Substitutions in a nanobody designed against an archaeal aminoacyl-tRNA synthetase domain

The starting design is a 120-residue nanobody (VHH) modelled against an aminoacyl-tRNA synthetase class I anticodon-binding domain-containing protein from a Candidatus Bathyarchaeota archaeon, where it lies across a helical surface and an adjoining loop. All structures and binding effects described here come from computational prediction, not from experiment. Residues are numbered sequentially along each chain, without an antibody numbering scheme.

Target sequence: MKAVTLTPQEAEAVKALMDALRAAEGEDEFQSAVFDVARAAGMRPGKLFRVLYQILLGRPQGPRFGPYVVAMGKESVIRELEKTVSGR

Starting nanobody sequence: QVQLQESGGGLVQAGGSLRLSCAASGSIVSILQMDWDRQAPGKQRELVATIIADDWIGYADSVKGRFTISRDNAKNTVYLQMNSLKPEDTAVYYCNAFISARGSPPKNYWGQGTQVTVSS

Predicted starting complex, target first:
Amino acid sequence: MKAVTLTPQEAEAVKALMDALRAAEGEDEFQSAVFDVARAAGMRPGKLFRVLYQILLGRPQGPRFGPYVVAMGKESVIRELEKTVSGR
Amino acid sequence: QVQLQESGGGLVQAGGSLRLSCAASGSIVSILQMDWDRQAPGKQRELVATIIADDWIGYADSVKGRFTISRDNAKNTVYLQMNSLKPEDTAVYYCNAFISARGSPPKNYWGQGTQVTVSS
């Protein structure tokens, strides 16, 4: 399992995203959550997407995030994100 | 409502170039993400290139170094410059955008597609 090192800003954004995903339903809301969290954190959205794909797929790119979350199940995605944030 | 219109497709010889355009129109508040997908006969649709509102750009490995995505925010238009085209690039190319329209939550919109055919 490849470790991902997050900056403090990135870790806080990922934590906020986990909360946003818990509250979201469907691919459009999952997609919106990334943009909303990035805005609130003062982070560029593309940077947050890159961080997420590095955690979830081991690379800086992937399929559209919303549909990806639907396909994998949001609880599964949240668990993977939580592992990284907890194990920095 | 929001509509996406692709243009610029056509027939080109291998090694040639094409430039695709996708113009978004309607009651747009903001365009959060614009993508190009393609679908070859008998294959699944694949994400080719993406540009996020703050200019973060991603490409499929099969097109890196050959394709360039860019945008013109004043025209709500995204472009795909396709160089060094190969027969395997033959596909219908679709524009997709994640857009916040007036009065609704953001959602994806798709164009009708434009055919690109690369002859050997």

On the helical surface, binder L32, I52 and F98 gather around target F35. I52 also reaches target F49, while F98 extends over target D28, Q31 and S32. Binder Q33 hydrogen bonds to target Q31, and binder K107 rests against target D28. In CDR2, D54 lies against target R44 and P45, W56 covers target G46 and R50, and the backbone of Y59 hydrogen bonds to target Q61. In the target loop, R64 forms salt bridges with binder D35 and D37 and is flanked by binder N96 and W110. Each design below is built from the current lead, initially this starting design, and compared with it.

Relative to the starting design, L32V in CDR1 sharply lowers predicted affinity for the target. The leucine rests against the ring of target F35, whereas the valine variant cannot be placed reliably on the target. Valine is shorter and branches closer to the backbone, so it may fail to reach the ring. The leucine is retained.

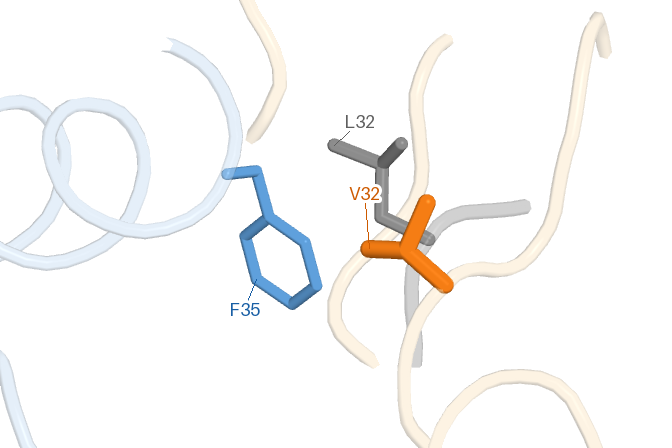
L32V beside target F35, with the old side chain in gray, the new one in orange and the target in blue, as in all close-ups. Throughout, dashed lines are the polar contacts of just the one model drawn; the discussion ignores those that don't recur across predictions.

With G58Q/P106N swapped in, the nanobody becomes a stronger predicted binder. In CDR2, G58 only grazes target Q61, but glutamine lies against that residue and hydrogen bonds to the backbone of target G62. In CDR3, P106 makes marginal contact with target D28 and S32, while asparagine hydrogen bonds to S32. Both amides find polar partners, although the benefit cannot be divided between them. This design becomes the current lead.

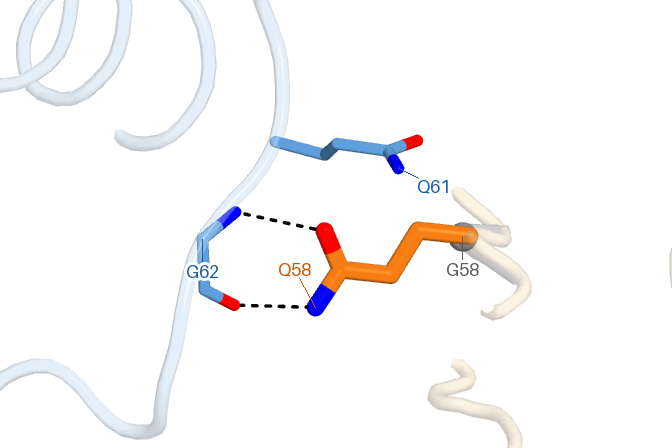
G58Q with target Q61 and G62.

For F98S in CDR3, predicted binding suffers greatly. Phenylalanine spans target D28, Q31, S32 and F35, while serine only brushes Q31 and F35. The small hydroxyl side chain probably leaves bare a stretch of helix that the ring covers, and the substitution is not kept.

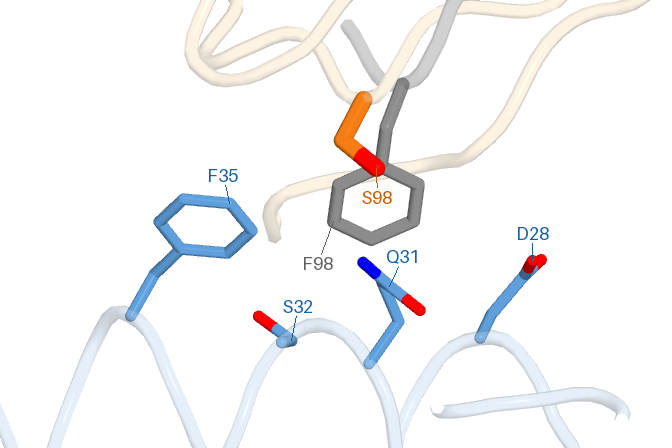
F98S with target D28, Q31, S32 and F35.

The computed outcome of Q58N/F98E for target engagement is a large loss. No dependable complex emerges, so the explanation rests on the lead's contacts. Asparagine may be too short to reach the backbone of target G62, and glutamate would replace an aromatic ring with a negative charge near target D28. Either could be responsible, and neither is carried forward.

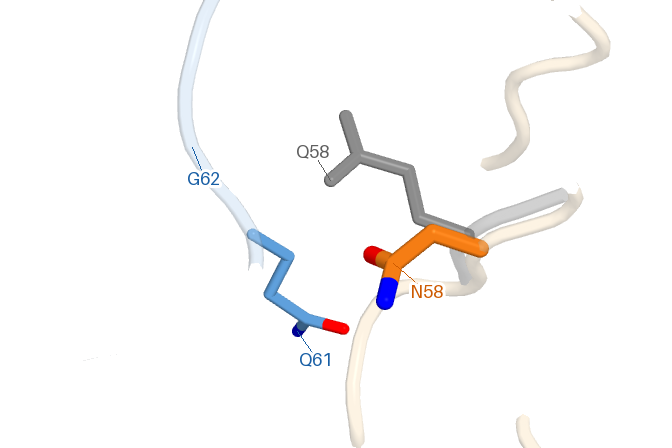
Q58N with target Q61 and G62, the variant overlaid on the earlier design's pose.

D35F/F98W, when placed in the current lead, shifts predicted binding very unfavorably. The variant has no well-defined position on the target. Phenylalanine at CDR1 position 35 cannot reproduce the aspartate's salt bridge to target R64, and tryptophan at 98 puts a larger ring against the helix bearing target F35. Lost charge pairing and added bulk are both plausible causes, and the lead stays as it is.

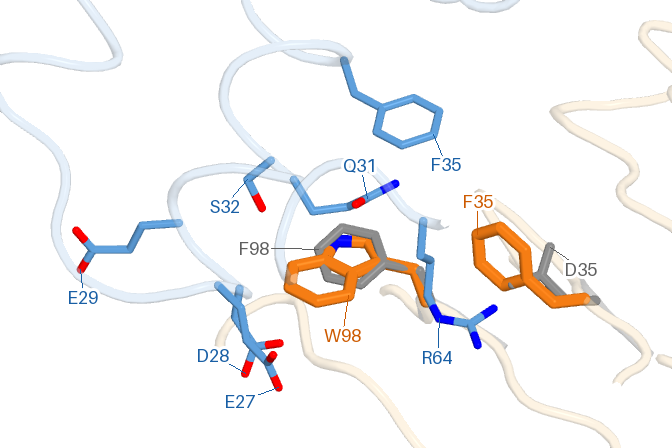
D35F/F98W with target E27, D28, E29, Q31, S32, F35 and R64, the variant overlaid on the earlier design's pose.

The binder bearing D35E is expected to hold the target about as well as the current lead. Glutamate preserves both the packing and the salt bridge with target R64, suggesting that the charge matters more than the exact side-chain length. Elsewhere, binder I52 loses contact with target P45 and binder N96 loses a hydrogen bond to R64, without an evident net cost. The aspartate stays.

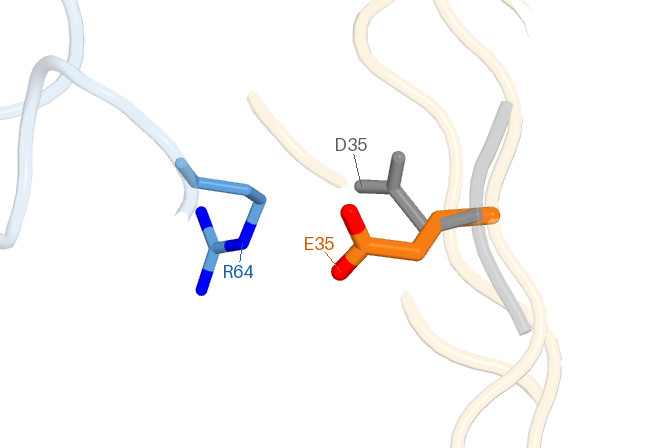
D35E with target R64.

Against the current lead as baseline, N108D in CDR3 greatly lowers predicted affinity. The asparagine makes only glancing contact with target D28 and R64. Aspartate gains a salt bridge to R64, and binder Q33 also comes to rest against that arginine, but the new carboxylate sits close to target E27 and D28. Repulsion from this acidic pair probably outweighs the gains, which illustrates why a salt bridge must be judged together with its surroundings. The substitution is dropped.

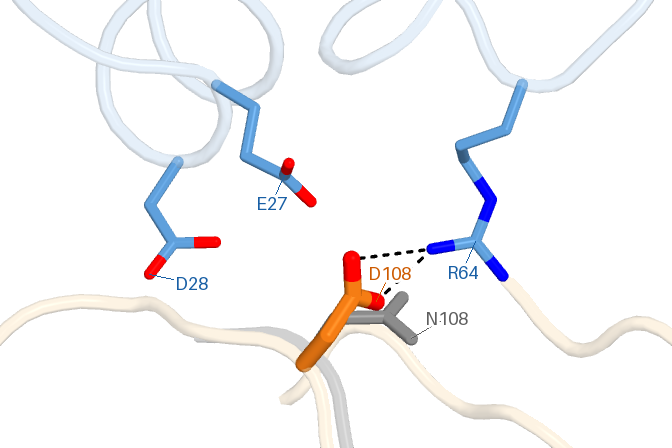
N108D with target E27, D28 and R64.

Swapping in N108S gives a stronger predicted binder. In place of the asparagine's slight contacts, residue 108 now hydrogen bonds to target D28 through its own backbone. The effect of the side chain therefore seems indirect: a small, neutral serine may let the main chain settle against the target without bringing a charge to the acidic patch. This design becomes the current lead.

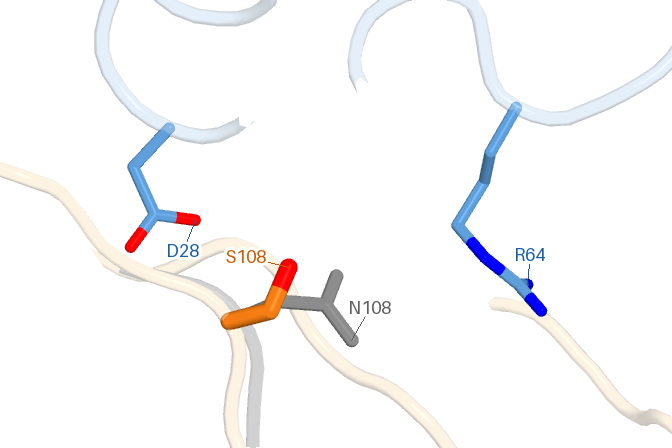
N108S with target D28 and R64.

With D55W/Q58I in CDR2, modelled binding suffers heavily. Tryptophan at 55 lies against target R44, as the aspartate does. Isoleucine at 58 still touches target Q61, but its hydrocarbon side chain cannot hydrogen bond to the backbone of G62. The lead's contacts between binder L47 and target P63, and between binder W56 and target Y53, also disappear. This design alone cannot apportion the damage, and it is set aside.

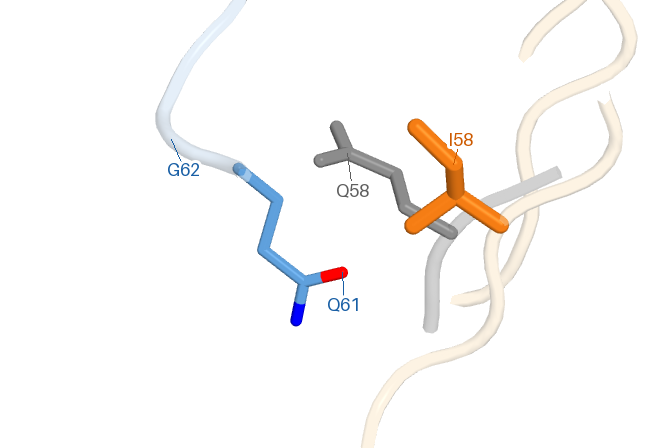
Q58I with target Q61 and G62.

For D55W alone, the predicted outcome is a large loss of target engagement. Aspartate at this position sits against target R44, whereas the tryptophan variant yields no trustworthy complex. A small acidic residue plausibly suits an edge lined by target R44, K47 and R50 better than a bulky neutral ring. D55W could thus account for the preceding loss, leaving the separate effect of Q58I unknown. D55 is retained.

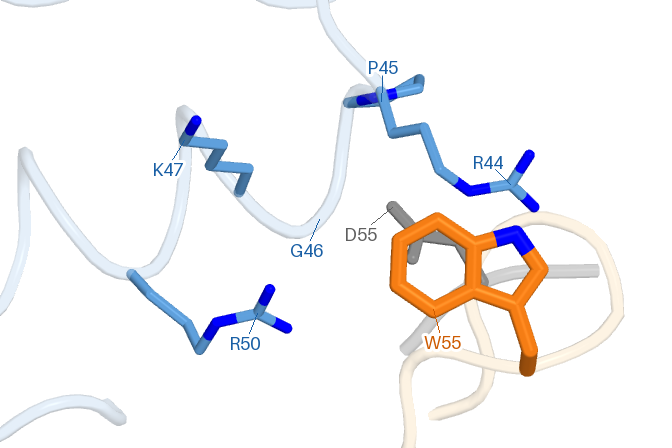
D55W with target R44, P45, G46, K47 and R50, the variant overlaid on the earlier design's pose.

Introducing W56S/N106M into the current lead shifts computed binding far in the unfavorable direction. The bound arrangement becomes uncertain. In the lead, W56 spreads over target G46, F49, R50 and Y53, an area that serine could not cover, and N106 makes a hydrogen bond to target S32 that methionine is poorly suited to replace. The two effects are not separated, and neither substitution is kept.

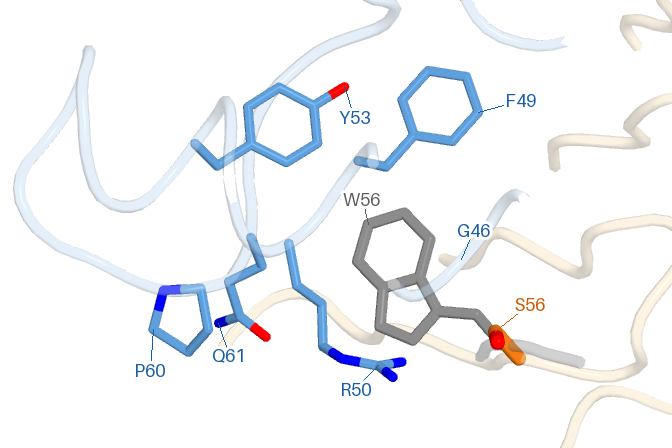
W56S with target G46, F49, R50, Y53, P60 and Q61, the variant overlaid on the earlier design's pose.

The nanobody carrying I52F/F98D is predicted to hold the target far less well than the current lead. It adopts no convincing pose. Phenylalanine at CDR2 position 52 may crowd target F35 and F49, which the isoleucine contacts, while aspartate at 98 removes the ring and brings a like charge toward target D28. The second explanation agrees with the cost of losing the ring in F98S, but the contribution of I52F is unresolved. The lead is unchanged.

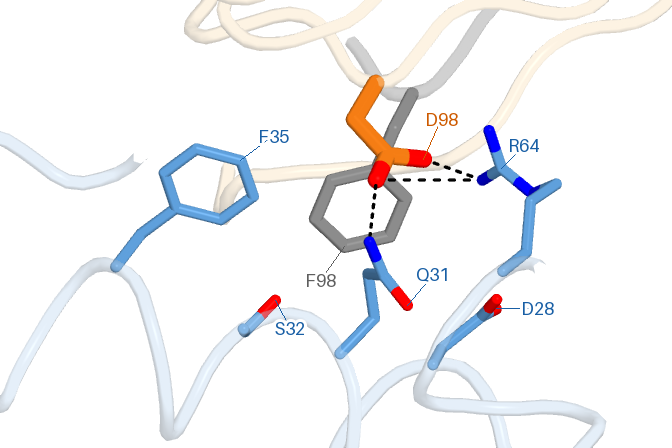
F98D with target D28, Q31, S32, F35 and R64.

Compared with the current lead, I52V raises predicted affinity. Valine keeps the isoleucine's contacts with target F35 and F49 and also lies against target P45. Removing one carbon may allow this part of CDR2 to fit more closely while staying hydrophobic. Given the result for L32V, the useful size of an aliphatic residue appears to differ even between positions touching the same target ring. This design becomes the current lead.

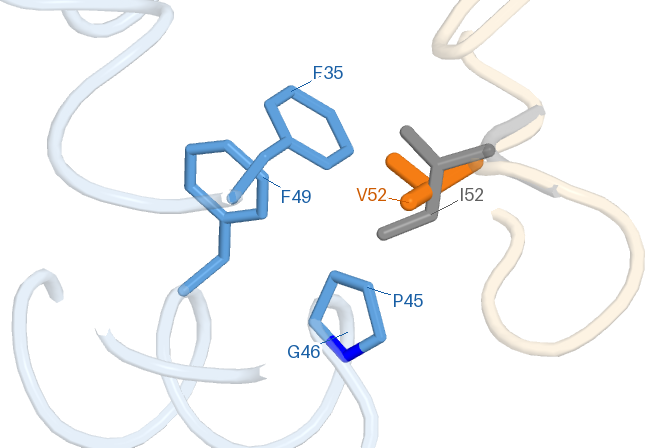
I52V with target F35, P45, G46 and F49.

With V29L/I57T swapped in, the nanobody is expected to bind much like the current lead. Neither CDR1 position 29 nor CDR2 position 57 touches the target consistently, before or after substitution. Binder D54 gains a backbone hydrogen bond and a salt bridge to target R44, but these bring no discernible advantage. The pair is not adopted.

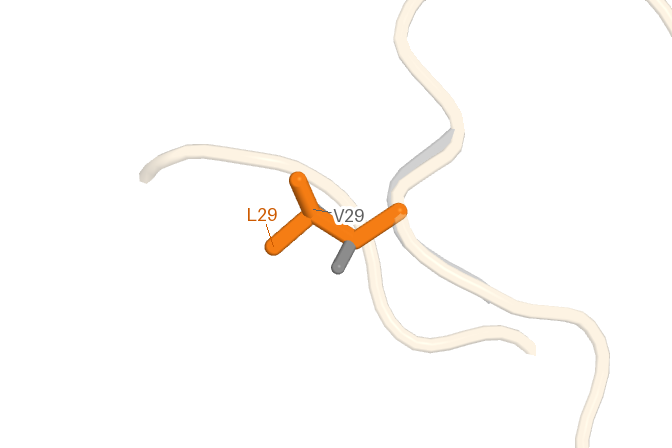
V29L, with no target residue near enough to be drawn.

For F98W alone, predicted binding deteriorates markedly. Tryptophan contacts the same target residues as phenylalanine, namely D28, Q31, S32 and F35, but the surrounding interface rearranges. Binder Q33 gains contact with target F35, the backbone of binder D55 hydrogen bonds to target R50, and binder W56 hydrogen bonds to the backbone of target P60. Meanwhile, binder V52 leaves target F35, binder L47 leaves target P63, and the backbone of binder Y59 loses its bond to target Q61. The larger ring may push the nanobody into a poorer fit, and could also have contributed to the D35F/F98W result. F98 is retained.

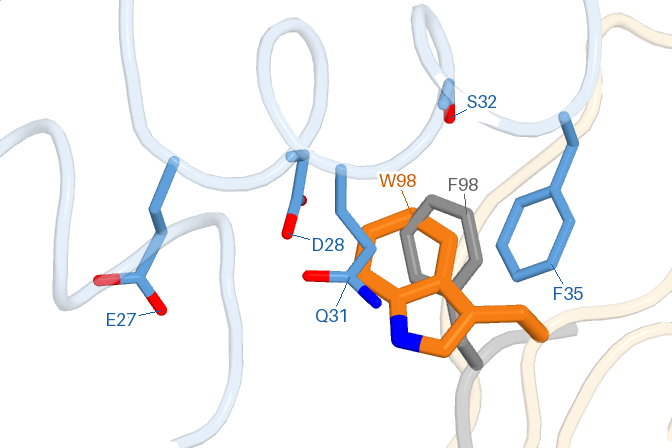
F98W with target E27, D28, Q31, S32 and F35.

The modelled outcome of I28D/I57T for target engagement is essentially no change. Binder positions 28, in CDR1, and 57 have no persistent contact with the target in either form, which probably explains why even an added charge is tolerated. The current lead stands.

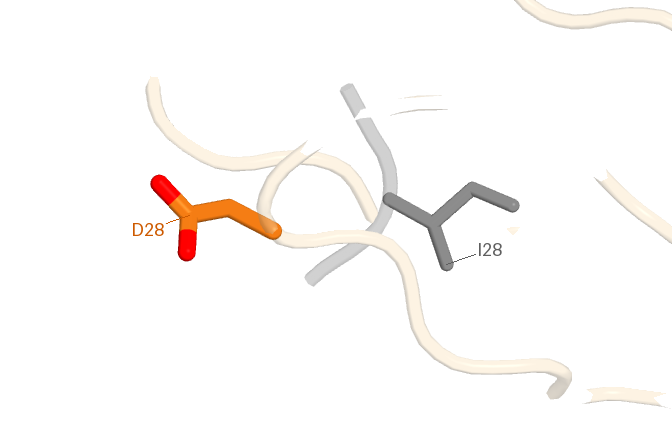
I28D, with no target residue within drawing range.

F98Y, when placed in the current lead, shifts predicted binding unfavorably, though less severely than F98S or F98W. Tyrosine keeps the packing against target Q31, S32 and F35 and hydrogen bonds to the backbone of target D28 and S32. However, binder N106 loses its own hydrogen bond to S32. The added hydroxyl may disrupt an existing interaction while incurring the cost of burying a polar group. The substitution is not carried forward.

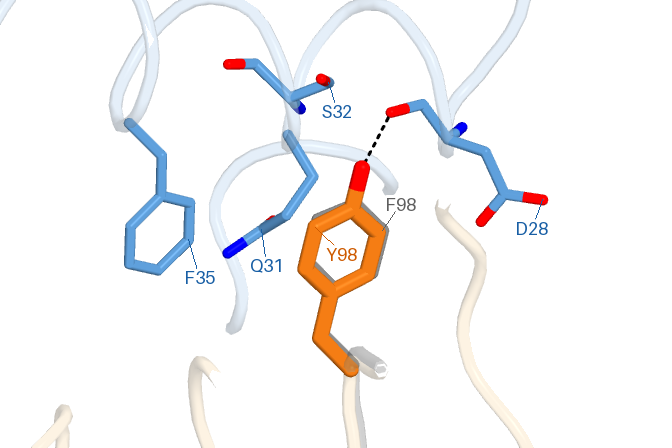
F98Y with target D28, Q31, S32 and F35.

The best design overall carries I52V/G58Q/P106N/N108S. It is predicted to bind far better than the starting design, and its interface is modelled with confidence.

Final nanobody sequence: QVQLQESGGGLVQAGGSLRLSCAASGSIVSILQMDWDRQAPGKQRELVATIVADDWIQYADSVKGRFTISRDNAKNTVYLQMNSLKPEDTAVYYCNAFISARGSPNKSYWGQGTQVTVSS

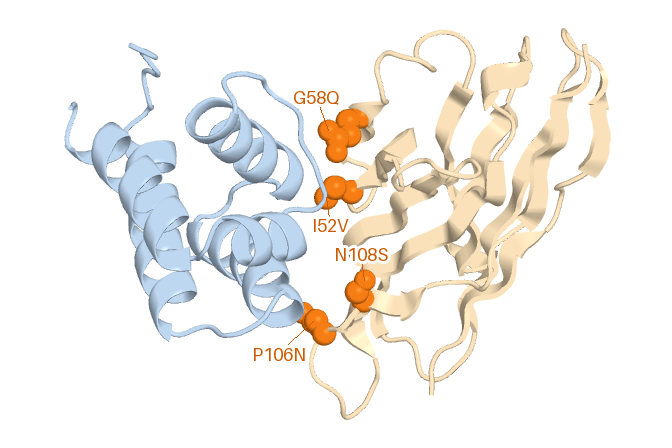
The whole final complex, with the target in pale blue, the binder in pale orange and the side chains that differ from the start as orange spheres.

Taken together, the predictions favor closely fitted hydrophobic side chains around target F35 and F49: leucine at binder position 32, valine at 52 and phenylalanine at 98. Position 98 appears especially selective, since smaller, larger and hydroxylated replacements each score below phenylalanine in predicted binding. Binder W56 provides broad coverage of the helix from target G46 to Y53, although it is never varied alone. Target R64 is met by acidic residues at binder positions 35 and 37, with aspartate or glutamate acceptable at 35, and is flanked by binder N96 and W110.

Around this core, the predictions favor neutral polar residues: the pair of Q58 and N106, reaching the backbone of target G62 and target S32 respectively, and a small serine at 108 whose backbone meets target D28. They disfavor added negative charge near target E27 and D28, shortening binder L32 to valine, and replacing binder D55 with a bulky ring beside target R44. The substitutions tried at binder positions 28, 29 and 57, which lack steady target contact, offer no predicted gain.